Mutational analysis of a minibinder against a DUF3368 domain-containing protein

The target is a bacterial DUF3368 domain-containing protein.

Target sequence: MIIVSDTGPLAYLVAIDIADCLPQLYGQVFIPPTVLAELRHERSPAAAWASRPPPWLEVAAPRSIPADLSLDPGEREAIALALELGAERLLMDERQGREAAQALGLKVVEHWR

Starting binder sequence: MSKKKKFKKKLVKKFKEYRKDPRARSSLIAFLMENSGSSEDTAEMFLDLLEDAVDDNFTEETLERILRR

All structures and binding outcomes described here are computed predictions, not measurements.

The first variant introduces M45→D/F46→L/A53→K into the starting binder, which serves as the initial template, and its predicted affinity is lower. All three positions lie in helix 3, where the mutations replace two nonpolar side chains with charged ones and remove an aromatic ring. Neither design can be placed reliably on the target, so contacts cannot explain the difference. The template is unchanged.

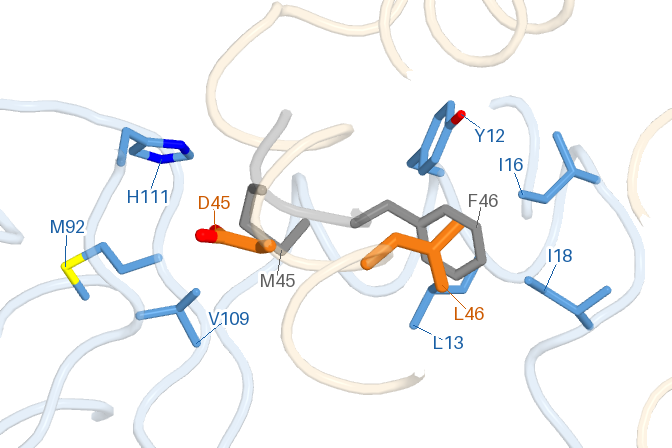
Binder mutations F46→L and M45→D with target residues including Y12, L13, I16 and V109; old side chains are gray, new ones orange and target residues blue. In every panel, a dashed line is a polar contact in that particular model; the description keeps to bonds found in a majority of the models.

With F58→H, in a loop of the binder, predicted affinity is essentially unchanged. Histidine offers a smaller and more polar ring than phenylalanine, but the binding mode remains uncertain, so the comparison says little about what this position needs. The mutation is not kept.

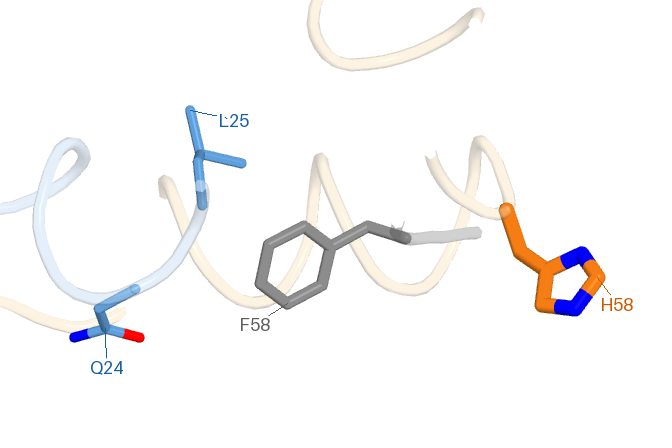
Binder mutation F58→H with target residues Q24 and L25.

The variant S38→A/M45→W/L67→I is expected to be a far stronger binder than the starting design, and it becomes the template. The binder now takes up a well-defined position. Its W45, in helix 3, lies against target residues P9, L13, L91, D93 and V109, while its loop residue A38 rests on target Y12 and its I67, in helix 4, only grazes target I18. The broad indole ring of tryptophan is well suited to spanning a mostly nonpolar patch assembled from separate parts of the target chain. W45 is therefore the likeliest source of the gain, although the three mutations are not tested separately.

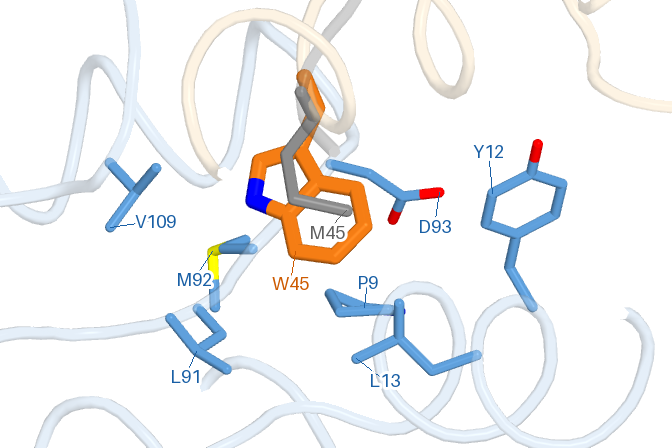
Binder mutation M45→W with target residues including P9, L13, L91, D93 and V109.

Predicted affinity is much lower when K8→M is made in helix 1 of this template. Binder K8 forms a salt bridge with target D17, donates a hydrogen bond to the backbone of that residue, and lies against both it and target I18. Methionine has a similar reach but can supply neither the charge nor the hydrogen bond, and the variant no longer has a dependable placement on the target. Since this is the only mutation, the result suggests that K8 is a polar anchor that helps to fix the orientation of the whole binder. Lysine is retained.

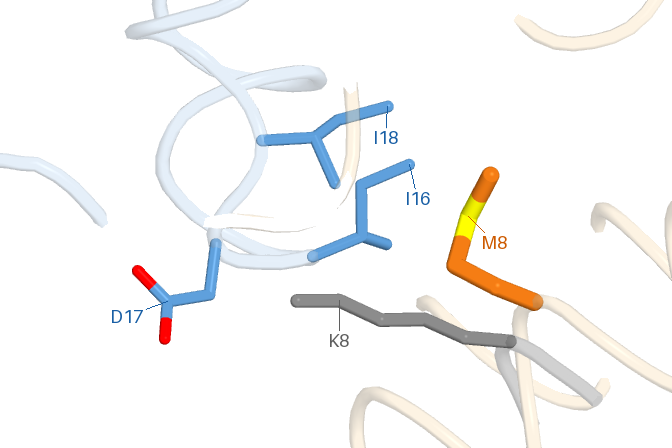
Binder mutation K8→M with target residues I16, D17 and I18.

The pair W45→F/F58→Y is far inferior by the score and is discarded. The smaller ring of binder F45 still meets target P9, L13 and V109 and now reaches H111, but it gives up L91 and D93. In the binder loop, F58 lies against target Q24 and L25, whereas Y58 finds no lasting partner. The binder also shifts: its K4 gains salt bridges with target D17 and D20, and its K8 gains one with D20 but loses its packing and backbone hydrogen bond at D17. Binder F7 leaves target I16 as well. The new ion pairs apparently do not compensate for the lost fit, though either mutation could be responsible.

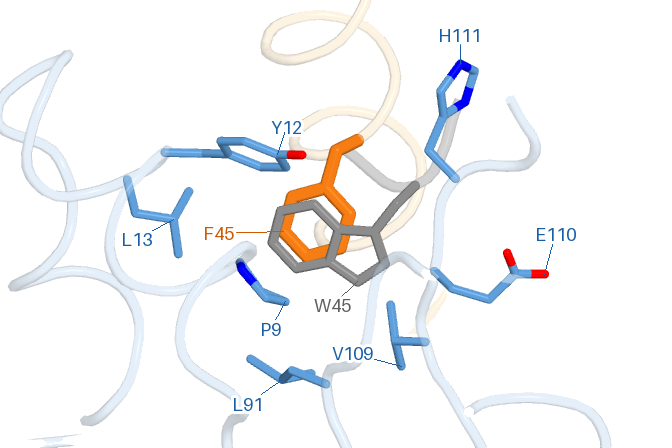
Binder mutation W45→F with target residues including P9, L13, L91, V109 and H111.

Introducing D48→Y in helix 3 lowers predicted affinity. Both side chains lie along target V109, E110 and H111, but only the aspartate version makes a hydrogen bond to the H111 backbone. The salt bridge between binder E44 and target R95 also disappears, although binder W45 gains a hydrogen bond to the backbone of target V109. A compact acidic group thus seems to suit this partly polar stretch better than a bulky ring, and D48 stays.

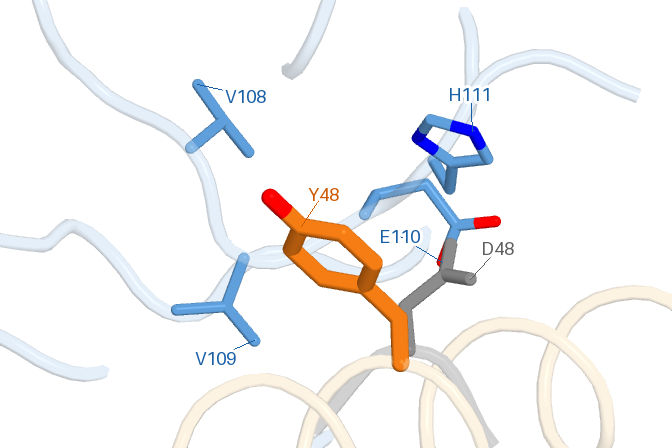
Binder mutation D48→Y with target residues V108, V109, E110 and H111.

At the neighboring position, L49→F raises predicted affinity and is adopted into the template. Binder L49 touches target L13, Y26 and V109. Phenylalanine keeps L13 and Y26, leaves V109, and extends to target C21, L22 and L25, so the larger ring probably fills the hydrophobic space among these helical residues more completely. Elsewhere, binder D48 exchanges its hydrogen bond to the target H111 backbone for a salt bridge with target R98, binder D52 loses a hydrogen bond to target Y26, and binder I66 parts from target Q24. The improved packing appears to outweigh these losses.

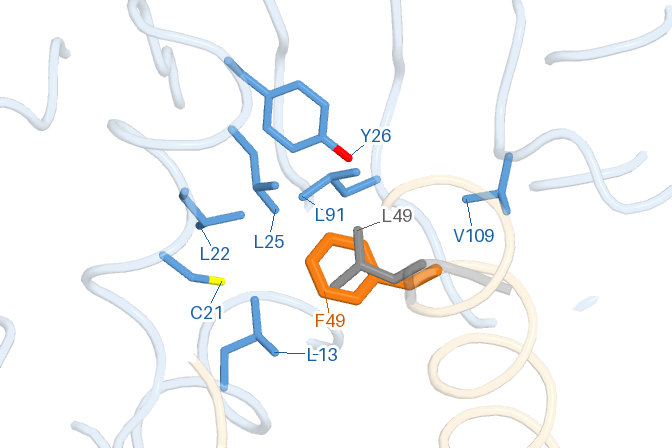
Binder mutation L49→F with target residues including L13, C21, L22, L25 and Y26.

The combination L32→E/D41→R/N57→H is expected to bind much more weakly and is not carried forward. The contacts at the mutated positions do not explain this. Binder E32, in helix 2, forms a hydrogen bond with target Y12, which leucine only brushes. In helix 3, binder R41 packs against target D93 and E94 and forms a salt bridge with D93, where aspartate makes only glancing contact, and position 57 trades a marginal contact with target L25 for one with M1. The cost may lie elsewhere, since binder S36 loses its own hydrogen bond to target Y12 and binder K8 no longer packs against target D17. New polar contacts evidently do not guarantee a better prediction.

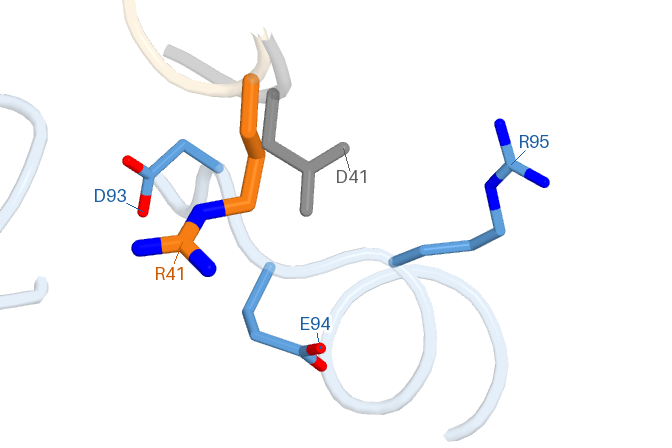
Binder mutation D41→R with target residues D93, E94 and R95.

For D41→V/D48→Y/N57→Q, all in helix 3, predicted affinity is lower than that of the template. Binder V41 and Q57 settle against target D93 and M1, respectively, where the original residues hardly engage the target, and binder F49 picks up target V109. At position 48, however, tyrosine forfeits the salt bridge with target R98 and the packing against V109 and H111, and touches only E110. This agrees with the result for D48→Y alone, although the other mutations may contribute. None of them is kept.

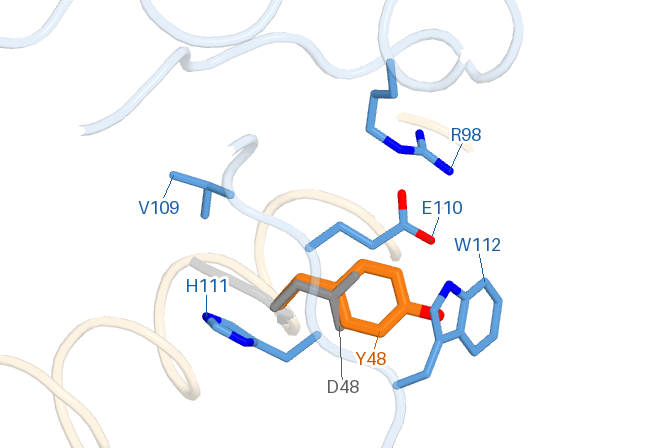
Binder mutation D48→Y with target residues R98, V109, E110, H111 and W112.

A large fall in predicted affinity follows F49→Q/I66→L. In the template, binder F49 sits among target L13, C21, L22, L25 and Y26, and binder I66 contacts C21 from helix 4, whereas the variant cannot be positioned with any certainty. Burying a glutamine amide among largely nonpolar side chains would strip it of water with little compensation, which is the most plausible cause, though it is not isolated here. The template stands.

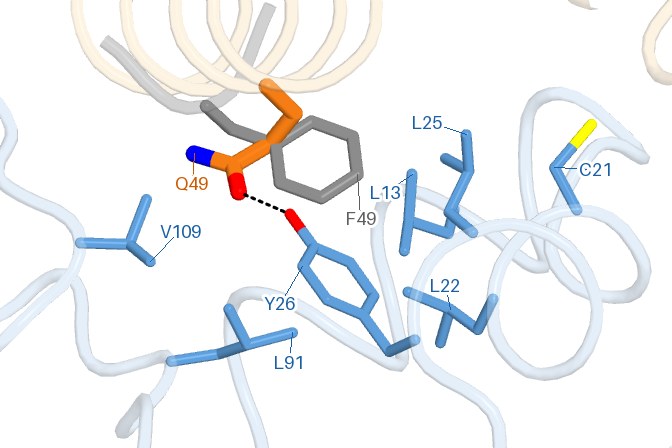
Binder mutation F49→Q with target residues including L13, C21, L22, L25 and Y26.

Made on its own, F46→L gives a design that is inferior by the score. From helix 3, binder F46 covers target Y12, L13, I16 and I18, while leucine reaches only Y12. The salt bridge from binder D48 to target R98 is also lost, and binder I66 regains target Q24. Hydrophobic character alone seems insufficient at position 46, where the length and flat face of the ring allow it to cover the patch. Phenylalanine is retained.

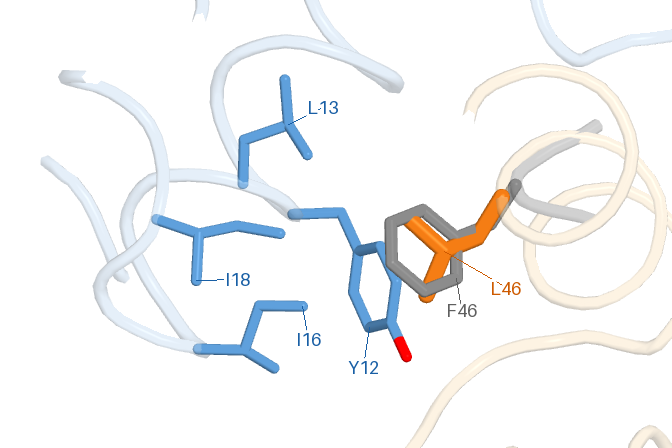
Binder mutation F46→L with target residues Y12, L13, I16 and I18.

The variant F58→V/I66→L is superior by the score and becomes the new template. Valine in the binder loop preserves the contact that phenylalanine makes with target L25, so an aromatic ring appears unnecessary there. In helix 4, the contact made by binder position 66 moves from target C21 to Q24. Leucine generally suits a helix better than the β-branched isoleucine, which may help, but these modest contact changes do not clearly explain the gain or assign it to either mutation. The result does strengthen the inference that glutamine caused the loss in F49→Q/I66→L.

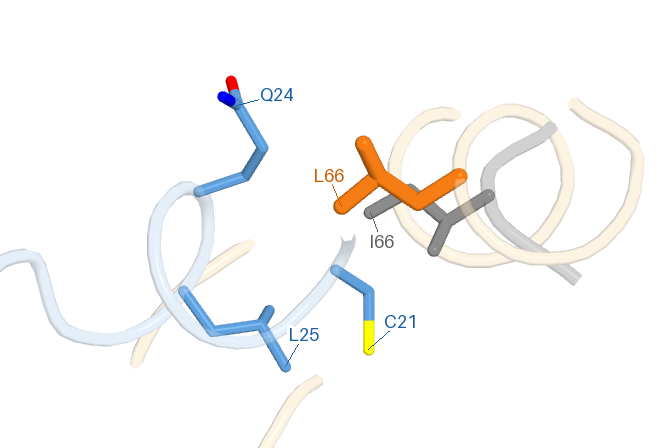
Binder mutation I66→L with target residues C21, Q24 and L25.

Shortening an acidic side chain in helix 3 with E51→D leaves predicted affinity about where it was. Binder E51 has no persistent contact with the target, while D51 lies against target H111. The charge is conserved and the added contact apparently contributes little, so the template keeps glutamate.

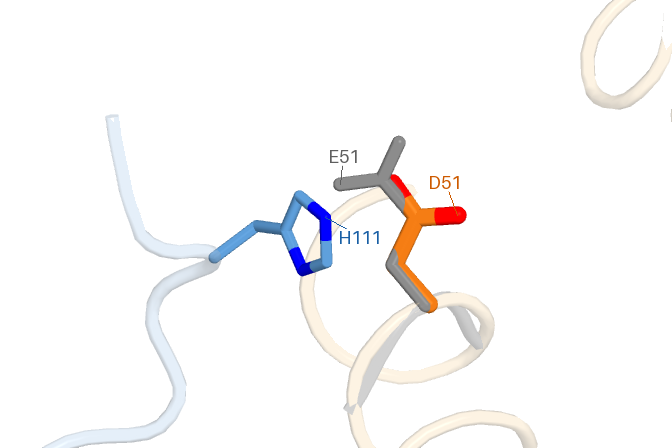
Binder mutation E51→D with target residue H111.

With L32→I/F49→L, the design is expected to be a weaker binder. Binder position 32 only skims target Y12 with either side chain. At position 49, the return to leucine keeps target L13 and Y26 and adds V109, but releases L22 and L25. New contacts from binder W45 to target V109 and from binder D52 to target R89, together with a hydrogen bond from binder N57 to the target L25 backbone, do not make up the difference. The outcome mirrors that of L49→F alone and again points to a preference for the ring. Neither mutation is adopted.

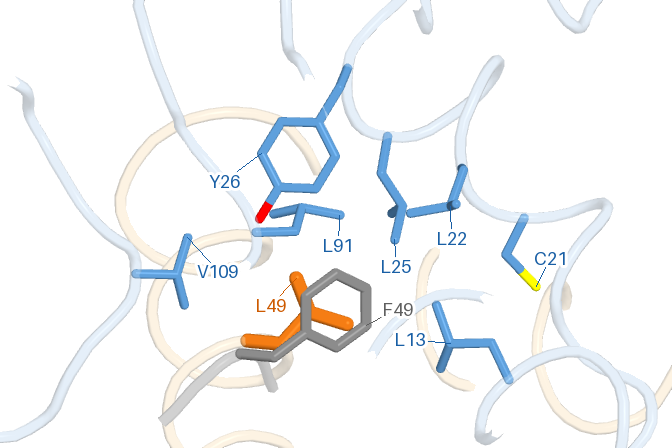
Binder mutation F49→L with target residues including L13, L22, L25, Y26 and V109.

The mutation E64→A, in helix 4, is roughly equivalent to the template by the score. Neither side chain engages the target consistently, which probably explains why removing the charge matters little. Binder D48 loses its packing against target H111 at no evident cost. E64 remains in the template.

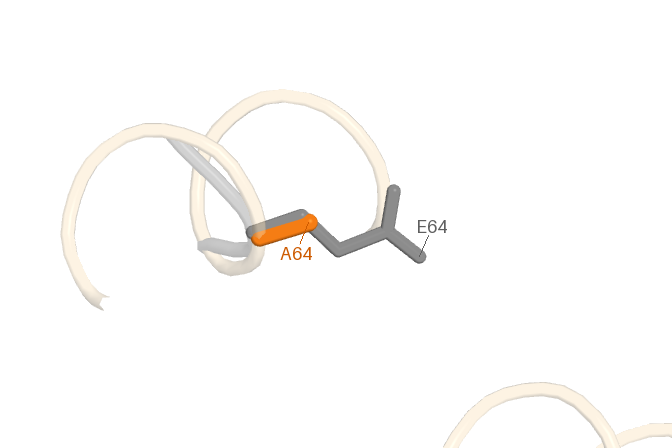
Binder mutation E64→A, with no target residue near enough to be drawn.

Reversing a charge in helix 1 with K10→E makes no appreciable difference to predicted affinity, and the mutation is not kept. Binder position 10 has no stable partner on the target as either lysine or glutamate. The contrast with binder K8 suggests that a lysine in this helix matters through its specific pairing more than through its contribution to overall charge.

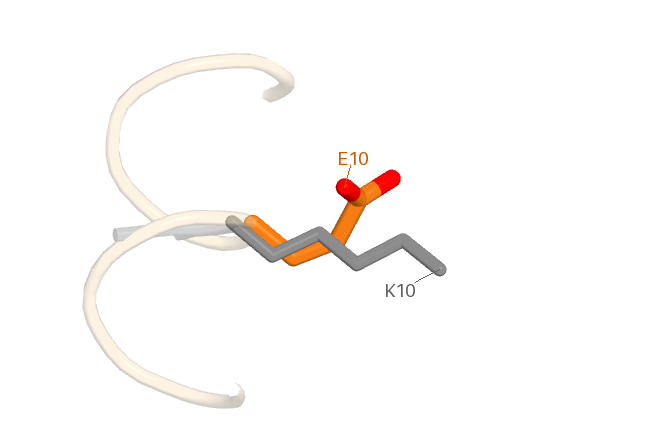
Binder mutation K10→E, with no target residue near enough to be drawn.

The best design overall is the template that carries S38→A/M45→W/L49→F/F58→V/I66→L/L67→I. Its predicted affinity is far higher than that of the starting binder, and its interface is modelled with confidence.

Final binder sequence: MSKKKKFKKKLVKKFKEYRKDPRARSSLIAFLMENSGASEDTAEWFLDFLEDAVDDNVTEETLERLIRR

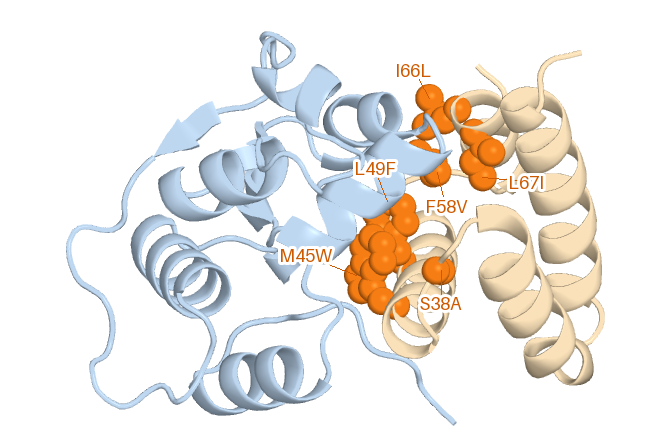
The final complex, with the target in pale blue, the binder in pale orange and the side chains that differ from the start as orange spheres.

Taken together, the predictions favor a binder that presents large aromatic side chains from helix 3 to the nonpolar surface of the target. Binder W45 covers target P9, L13, L91 and D93, binder F46 covers target Y12, L13, I16 and I18, and binder F49 covers target L13, L22, L25 and Y26, so that the rings converge on L13. Single mutations support phenylalanine over leucine at positions 46 and 49, whereas the case for tryptophan at 45 rests on combined mutations. Smaller nonpolar residues appear sufficient at the rim, where binder A38 meets target Y12, binder A53 and V58 meet target L25, and binder L66 meets target Q24.

Around this core, the predictions favor a lysine at binder position 8 to pair with target D17, and an aspartate at position 48 beside target V109, E110 and H111. The final model also contains hydrogen bonds from binder S36 and T42 to target Y12 and D93, respectively, and salt bridges from binder D52 to target R89 and from binder D56 to target R89 and K107, although no variant tests these positions. The changes to avoid are smaller or polar replacements in the aromatic core, removal of K8 and tyrosine at position 48, and new polar contacts deserve caution when they come at the expense of existing ones. The substitutions tried at binder positions 10, 51 and 64 have little effect on predicted affinity.